Scientist: The surface to cover is a mostly helical face, rich in aromatic residues, with a loop beside it. It belongs to a 3CxxC-type domain-containing protein from Daphnia, and the binder is a small protein of three helices.
Target sequence: MLLNVFLFSGLETFWQSAFAWFFRPYLNTYGHLWTLTPTELRPLSYPTWHTTIYSAKVRFLCQCKRGWTSMKGRVAFWFRVRQEGDQVLHEVIFKLFGQQCKVCNDSESSNESPFLTPLWYHEEIENAISSLASQVALTLYDANPEDCPSINRFRFSQSTSSSAVHHDTARCQVLIIPIIFDLP
Starting binder sequence: SSYVVRKAKLMEDESEKAVDEVLANPGASEEEIREYFGEQAAEVADKVYDVVEPSGATKEQLAQFILSFMFFPLKMKRKAQAAANGESQ

Modelled complex:
Amino acid sequence: MLLNVFLFSGLETFWQSAFAWFFRPYLNTYGHLWTLTPTELRPLSYPTWHTTIYSAKVRFLCQCKRGWTSMKGRVAFWFRVRQEGDQVLHEVIFKLFGQQCKVCNDSESSNESPFLTPLWYHEEIENAISSLASQVALTLYDANPEDCPSINRFRFSQSTSSSAVHHDTARCQVLIIPIIFDLP
Amino acid sequence: SSYVVRKAKLMEDESEKAVDEVLANPGASEEEIREYFGEQAAEVADKVYDVVEPSGATKEQLAQFILSFMFFPLKMKRKAQAAANGESQ
């Protein structure tokens, strides 16, 4: 559902562009070509994926013409290196977490309004991908934390501001899927 | 290794040339830019493919990766150019 809207909206193009840009050092230094693939589902747990979550300010627009800003937009990244025959694959898959429109969901007799695709700001996409690239370096390339700018930027703030809109956790896709922060 | 580094420099230099060519032609449509980048990315992929072959990528995947990262500096340079001219993004 959300994947099809994402693929046709043009947002994938910017995610792929930022990904290629921040992951080019792995190609340039080691000849490792990383791939980025969207998914609607958390990957099956074996073989092991490394997991990282990035939170950001995102916007939602409903077909009922309501729009709102969420300070708890989320993307989950899963990354790994795996052997396939004599080849070594470098993979990232990711999920953008959606939300339901409160008005449409409350007015439906079944309470089954769809999860809307989040609209990510370009700056937040850049920050999310830069953070992912640093996590990949730390996890799989034994990088020194001092050499990972996004990890070393303790002053780096998410694009957040005080929000007057109450976040309804009952309709948040993140709470329907297990919280990844508690994984090992 | 120095071979991987030299191929990376070739890829970076050719990609920058392609981005600069597009910036020098502000009348190009988005479709024309995508076609041009696609052609350039394919040519660069041919030249550097042996570096990524052990990782299981196809030449087409490499060309798509190169195409994708050409768009990032293009967008950033256009954003910077618009800001310097006082134009909206």
């Amino acid at each position: 559902m959300l994947l099809n809207v994402f693929l046709f909206s043009g947002l994938e193009t910017f995610w792929q562009s930022a990904f290629a840009w921040f992951f080019r050092p792995y190609l340039n230094t080691y000849g490792h070509l990383w791939t980025l693939t969207p998914t609607e589902l958390r990957p099956l747990s074996y073989p092991t994926w490394h997991t990282t979550i990035y939170s950001a300010k995102v916007r939602f627009l409903c077909q009922c013409k309501r729009g709102w800003t969420s300070m708890k937009g989320r993307v989950a990244f899963w990354f790994r290196v795996r052997q396939e025959g004599d080849q070594v694959l470098h993979e990232v898959i990711f999920k953008l977490f959606g939300q339901q429109c409160k008005v449409c969901n409350d007015s439906e007799s079944s309470n089954e309004s769809p999860f809307l695709t989040p609209l990510w700001y370009h700056e937040e996409i850049e920050n999310a991908i830069s953070s992912l690239a640093s996590q990949v370096a730390l996890t799989l390339y034994d990088a020194n934390p001092e050499d990972c700018p996004s990890i070393n930027r303790f002053r780096f703030s998410q694009s957040t501001s005080s929000s007057a809109v109450h976040h309804d956790t009952a309709r948040c896709q993140v709470l329907i899927i297990p919280i990844i922060f508690d994984l090992p | 290794s120095s071979y991987v580094v030299r191929k990376a420099k070739l890829m970076e230099d050719e990609s920058e040339k392609a981005v600069d060519e597009v910036l020098a032609n502000p009348g190009a449509s988005e479709e024309e830019i995508r076609e041009y980048f696609g052609e350039q990315a394919a040519e660069v992929a041919d030249k550097v493919y042996d570096v990524v072959e052990p990782s299981g990528a196809t030449k087409e995947q490499l060309a798509q990766f190169i195409l994708s990262f050409m768009f990032f500096p293009l967008k950033m340079k256009r954003k910077a150019q618009a800001a310097a001219n006082g134009e909206s993004q």
What touches what at the start?

Colleague: The binder's helix 3 does most of the covering. Its F65, F69 and F72 lie against target residues such as A20, W21, L27 and A18. On helix 1, the binder's E12 forms a salt bridge with the target's R24 and a hydrogen bond with N28, while A8 rests on N28. A57 and L62 reach L33 in the target's loop. All of this, structures and binding outcomes alike, is computed rather than measured, and it may be wrong.

Scientist: The starting binder is the reference, then. Take A8E on helix 1 with F71W on helix 3. Would you call the predicted result a stronger or weaker binder?

Colleague: Stronger, by a large predicted margin, so both replacements are carried forward. Residue 8 leans on N28 before and after, and residue 71 only grazes S17 either way. The gains lie elsewhere: the binder's P54 now meets L33, and S55 pairs with G31, backbone to backbone. V4 loses T29, and F65 loses F23. Perhaps the larger tryptophan or the new charge helps the binder settle, but this round can't separate them.

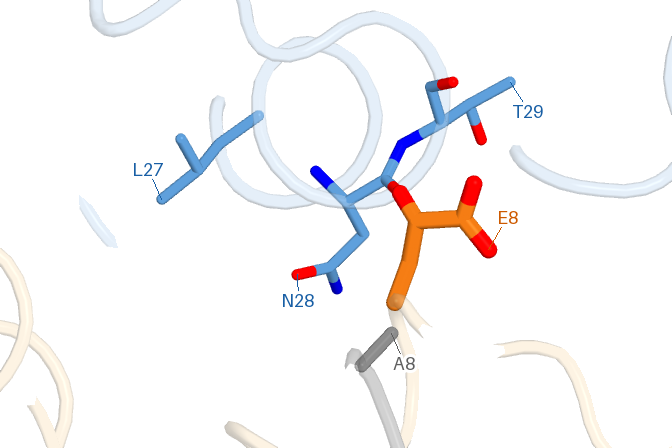
A8E with the old side chain in gray, the new one in orange and the target's L27, N28 and T29 in blue; the old binder is laid onto the new pose. Dashes in these pictures mark polar contacts in a single prediction; the text counts only contacts that most of the models share.

Scientist: If E43K on helix 2 and S55T in the loop after it were the only differences from the reference, would predicted binding remain the same?

Colleague: No, it would decrease greatly, and the reference stays. E43 has no steady contact with the target, whereas S55 holds that backbone bond to G31. With both replaced, the model finds no pose it trusts. Threonine is bulkier than serine, which may crowd the loop, but the charge reversal at 43 could be to blame instead.

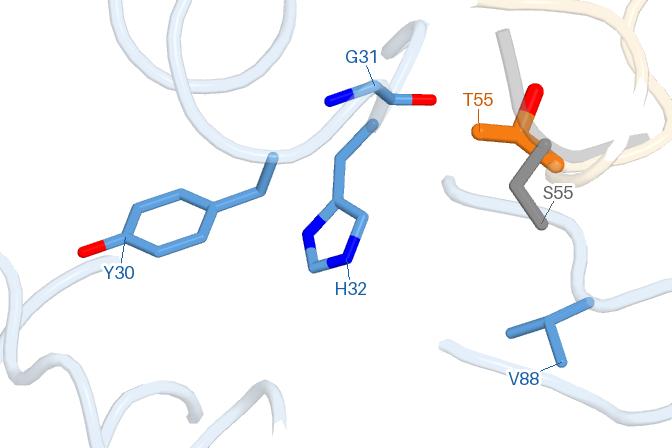
S55T, with the variant laid onto the earlier design's pose, near the target's Y30, G31, H32 and V88.

Scientist: Claim: the variant with E43K alone is a better predicted binder than the reference. Agree or disagree?

Colleague: Disagree; it is predicted to bind far worse, so E43 stays. Neither the glutamate nor the lysine steadily touches the target, yet P54 loses L33 and S55 loses G31. Reversing a charge may disturb the binder itself, though the contacts don't show how.

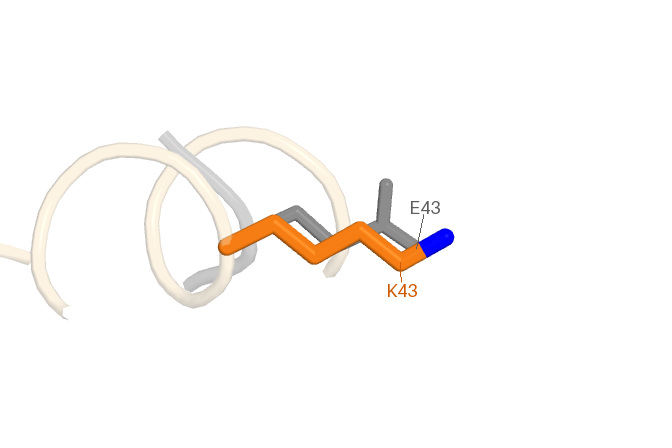
E43K, with no target residue close enough to be drawn.

Scientist: Good or bad for predicted binding: S55T together with L67K on helix 3?

Colleague: Bad, and severely so in the predictions; neither is kept. S55 bonds to G31 through its backbone, and L67 has no steady target contact. The variant gets no reliable pose. L67K puts a charge where a greasy side chain was, which may unsettle the helix, but S55T is an equally open suspect.

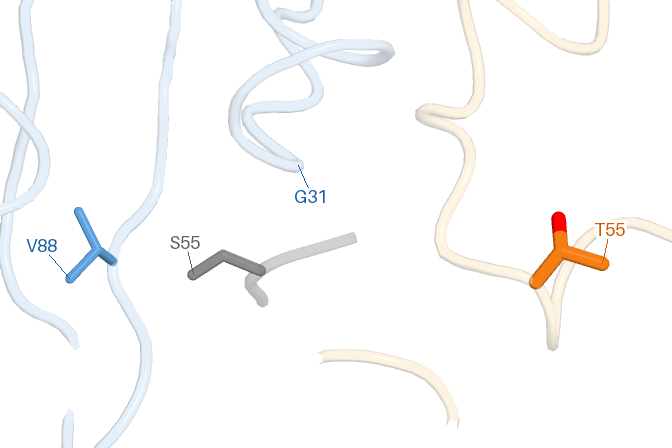
S55T, with the variant laid onto the earlier design's pose, near the target's G31 and V88.

Scientist: If K9I were made on helix 1, would you call the result a stronger or weaker predicted binder?

Colleague: Much weaker, by prediction, and K9 is retained. The lysine makes no steady contact with the target, and the isoleucine variant has no pose to rely on. A charged side chain gives way to a greasy one, but the contacts offer no direct reason for so large a loss.

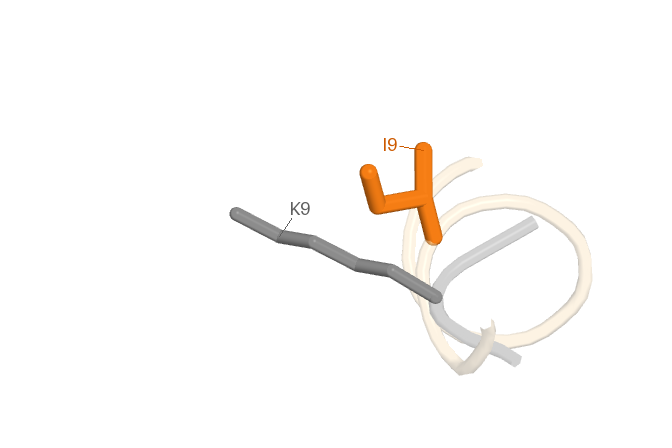
K9I, with no target residue close enough to be drawn.

Scientist: If E8M and M11E, both on helix 1, were the only differences from the reference, would predicted binding remain the same?

Colleague: No, it would drop sharply, and the reference is unchanged. E8 rests on N28; M11 brushes R24, L27 and N28. The pair leaves the model without a dependable pose. Methionine gives up the charge beside polar N28, and glutamate brings one next to greasy L27. Either might hurt, and the round doesn't say which.

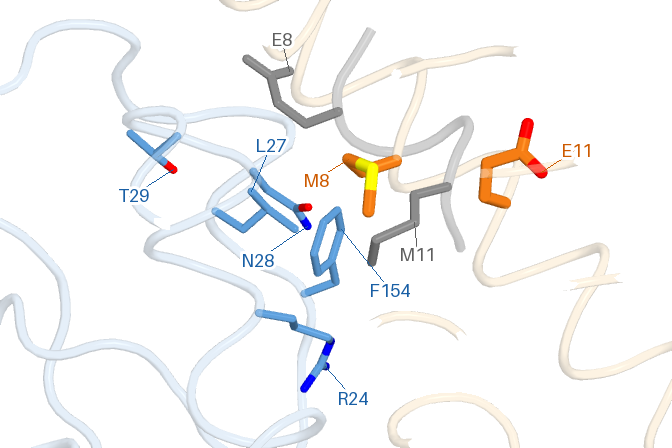
E8M and M11E, near the target's R24, L27, N28, T29 and F154.

Scientist: Claim: the variant with V52A on helix 2 and K75R on helix 3 is a better predicted binder than the reference. Agree or disagree?

Colleague: Disagree; the predictions put it far behind, and both original residues stay. V52 presses on L27, while K75 lies against F14 and H122. No trustworthy pose comes back for the variant. Alanine is smaller than valine and may leave L27 poorly covered. Arginine keeps the positive charge but is bulkier, so its share of the loss is unclear.

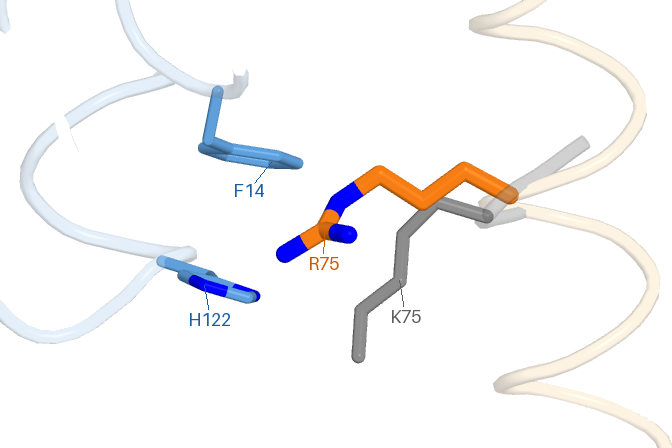
K75R, with the variant laid onto the earlier design's pose, near the target's F14 and H122.

Scientist: Good or bad for predicted binding: M11E on helix 1 with M76A near the end of helix 3?

Colleague: Bad, with a large predicted loss, so neither goes forward. M11 skims R24, L27 and N28, and M76 skims E126. The model can't place the variant with confidence. Trading two greasy side chains for a charged one and a small one may cost cover at both ends, but the effects can't be told apart.

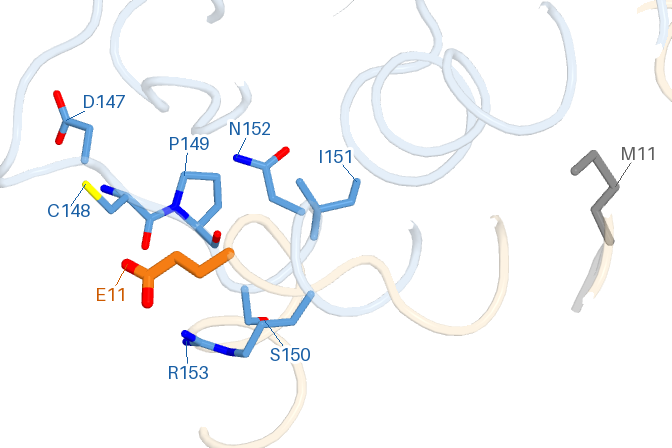
M11E, with the variant laid onto the earlier design's pose, near the target's D147, C148, P149, S150, I151, N152 and R153.

Scientist: If M11V on helix 1 and F72W on helix 3 were made, would you call the result a stronger or weaker predicted binder?

Colleague: Weaker by far, according to the model, and the reference holds. F72 is surrounded by the target's F14, S17, A18, W21 and E126, while M11 has only light contacts. The variant's pose is too uncertain to read. Tryptophan is larger than phenylalanine and may not fit that crowded spot, though M11V may also contribute.

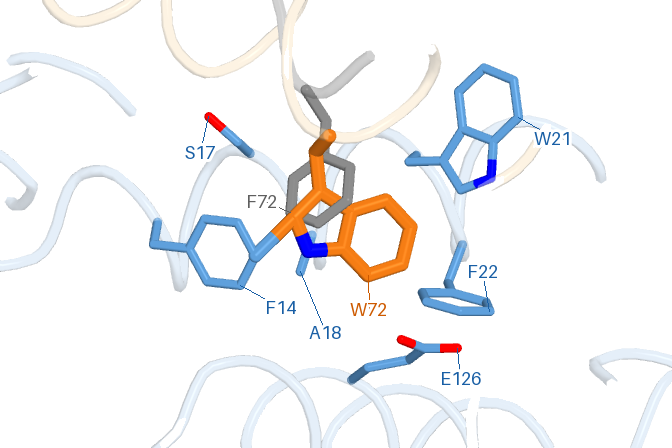
F72W, near the target's F14, S17, A18, W21, F22 and E126.

Scientist: If E12A on helix 1 and S68Q on helix 3 were the only differences from the reference, would predicted binding remain the same?

Colleague: No, a steep decrease is predicted, and neither is adopted. E12 has the salt bridge with R24 and the hydrogen bond with N28; S68 sits against Q16. The variant yields no firm pose. Alanine can do neither of E12's polar jobs, a plausible cause, but the bulkier glutamine at 68 isn't ruled out.

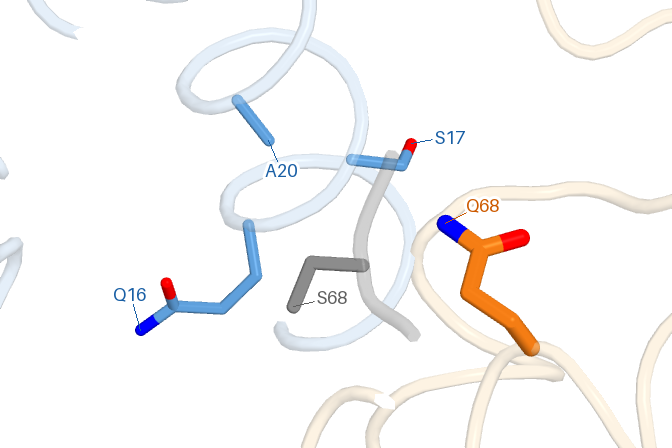
S68Q, with the variant laid onto the earlier design's pose, near the target's Q16, S17 and A20.

Scientist: Claim: the variant with W71F is a better predicted binder than the reference. Agree or disagree?

Colleague: Disagree; it is predicted to be much worse, so W71 stays. The tryptophan only grazes S17, the phenylalanine touches nothing steadily, and the whole pose differs. As the only replacement here, it shows that the reference depends on W71. The larger aromatic ring may favor the better pose, since its own contact looks too slight to explain the gap.

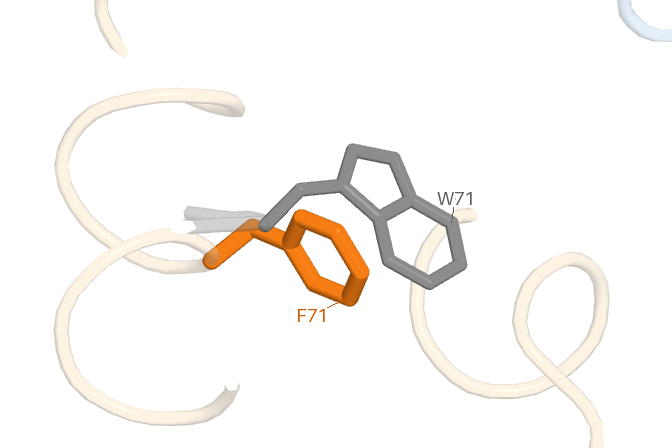
W71F, with the old binder laid onto the new pose and no target residue close enough to be drawn.

Scientist: Good or bad for predicted binding: E8I on helix 1 with L62F on helix 3?

Colleague: Bad, and the predicted drop is large; both are left out. E8 lies on N28, and L62 covers L27 and L33. The model has no pose it can stand behind. Isoleucine offers polar N28 nothing polar, and phenylalanine is bulkier than leucine. Either could be the trouble.

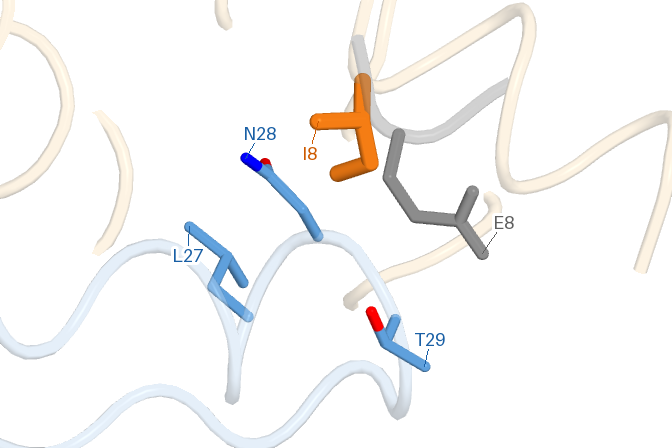
E8I, with the variant laid onto the earlier design's pose, near the target's L27, N28 and T29.

Scientist: If E8R were made, would you call the result a stronger or weaker predicted binder?

Colleague: Stronger, a clear predicted gain, and R8 joins W71 in the new reference. The arginine still packs against N28, and its backbone now hydrogen-bonds to that residue as well. That extra bond is the likeliest reason for the gain; the contacts show no separate role for the positive charge.

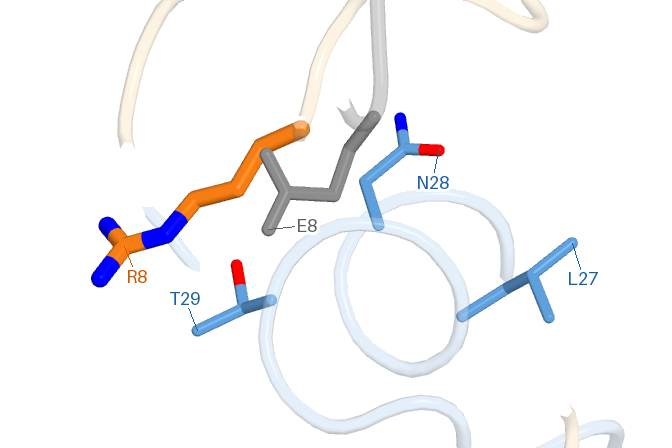
E8R, near the target's L27, N28 and T29.

Scientist: If S55T were the only difference from this reference, would predicted binding remain the same?

Colleague: No, it would fall a long way, so S55 remains. Its backbone bond to G31 is the contact at stake, and the threonine variant has no pose worth trusting. With nothing else replaced, the loss belongs to S55T. The extra bulk of threonine may prevent the loop from sitting as serine does.

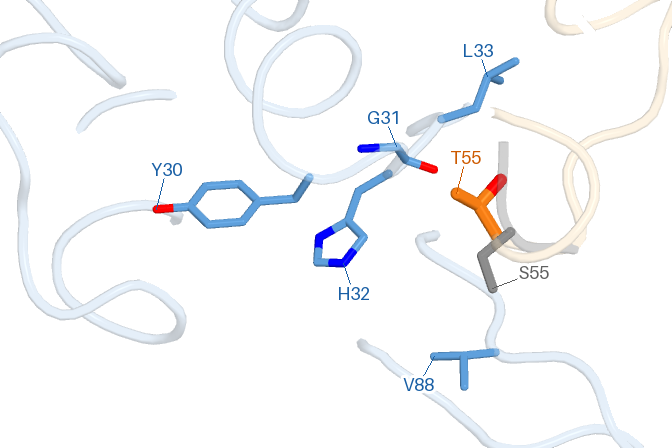
S55T, with the variant laid onto the earlier design's pose, near the target's Y30, G31, H32, L33 and V88.

Scientist: Claim: the variant with R8Y and E12L, both on helix 1, is a better predicted binder than the reference. Agree or disagree?

Colleague: Disagree; it's predicted to be about equal, so the reference stays. The pose is different, though. Y8 leaves N28 and packs against L3 and L33, while L12 gives up R24 and N28 for light contact with A20, L27 and L33. Greasy contacts may be making up for the lost polar ones.

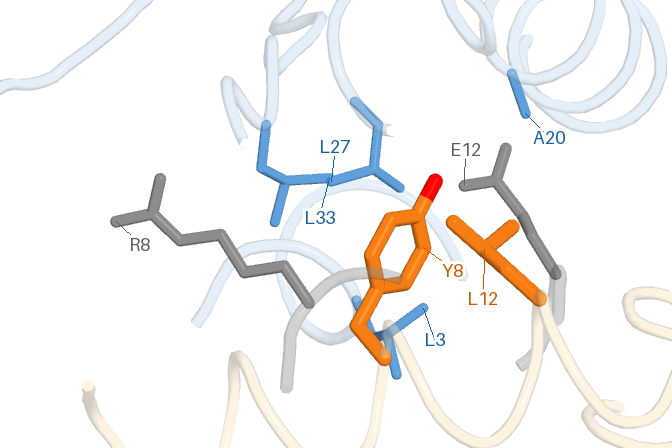
R8Y and E12L, with the old binder laid onto the new pose, near the target's L3, A20, L27 and L33.

Scientist: Good or bad for predicted binding: K9I, now beside R8?

Colleague: Bad, by a wide predicted margin, and K9 is kept. Residue 9 has no steady contact in either version, but the pose shifts. R8 loses its backbone bond to N28, E12 loses its packing on R24, and S55 loses G31. A greasy side chain may suit that position poorly, though the contacts show only the knock-on losses.

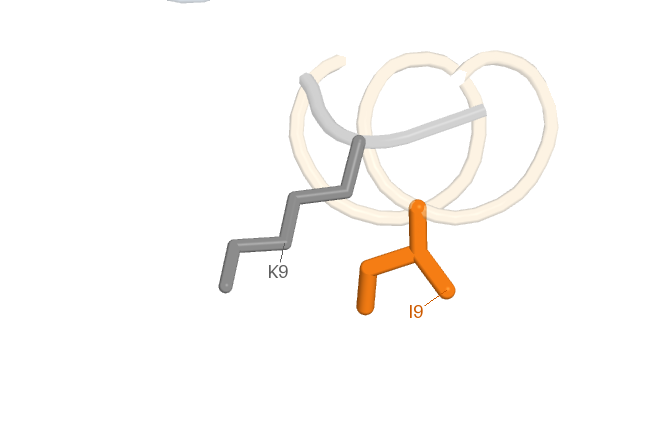
K9I, with no target residue close enough to be drawn.

Scientist: If R8K and E12K were made together, would you call the result a stronger or weaker predicted binder?

Colleague: Much weaker in the predictions, and neither is taken up. R8 and E12 both engage N28, and E12 also pairs with R24. The variant has no settled pose. Lysine at 12 sets a positive charge against R24's own, so repulsion is a likely cause, but R8K can't be cleared.

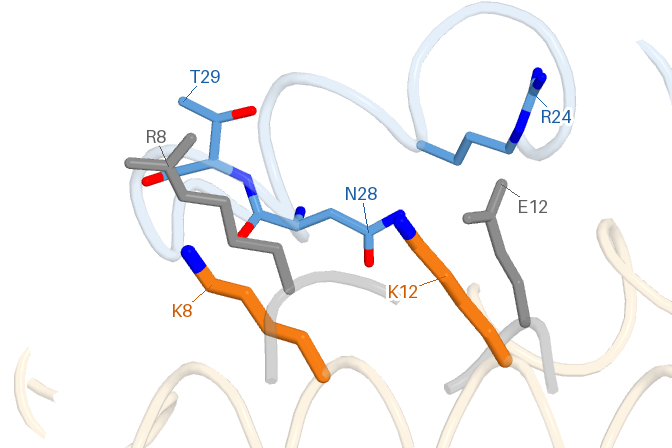
R8K and E12K, with the variant laid onto the earlier design's pose, near the target's R24, N28 and T29.

Scientist: Which design comes out on top overall?

Colleague: The one with R8 and W71, predicted to be far better than the starting binder. Those are its only two differences from the start.
Best design sequence: SSYVVRKRKLMEDESEKAVDEVLANPGASEEEIREYFGEQAAEVADKVYDVVEPSGATKEQLAQFILSFMWFPLKMKRKAQAAANGESQ

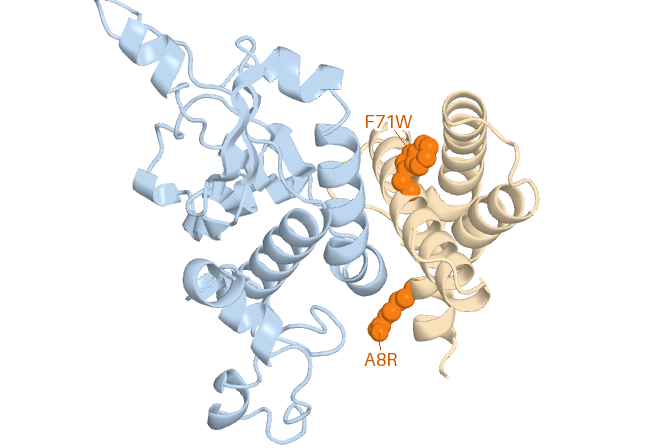
The whole final complex, with the target in pale blue, the binder in pale orange and the side chains that differ from the start as orange spheres.

Scientist: So what does this target want from a binder?

Colleague: The predictions favor a greasy, aromatic helix 3: F65, F69 and F72 against A20, W21, L27 and their neighbors, with L62 on L33. The larger partners tried at 62 and 72 go with losses, but always alongside another replacement. W71 is better supported, because returning it to phenylalanine is costly by itself.

On helix 1, they favor arginine at 8, next to N28, and an acid at 12, facing R24 and N28. Avoid a positive charge at 12. That advice is tentative, since position 12 never changes alone, and Y8 with L12 comes out level in another pose.

In the loop, keep S55, whose backbone meets G31; threonine there fails even alone. Keep V52 on L27 and K75 by F14 and H122 too, though they are only tested together.

Finally, don't treat residues that miss the target as free to vary. K9I and E43K each do great predicted harm alone, without a direct contact to explain it.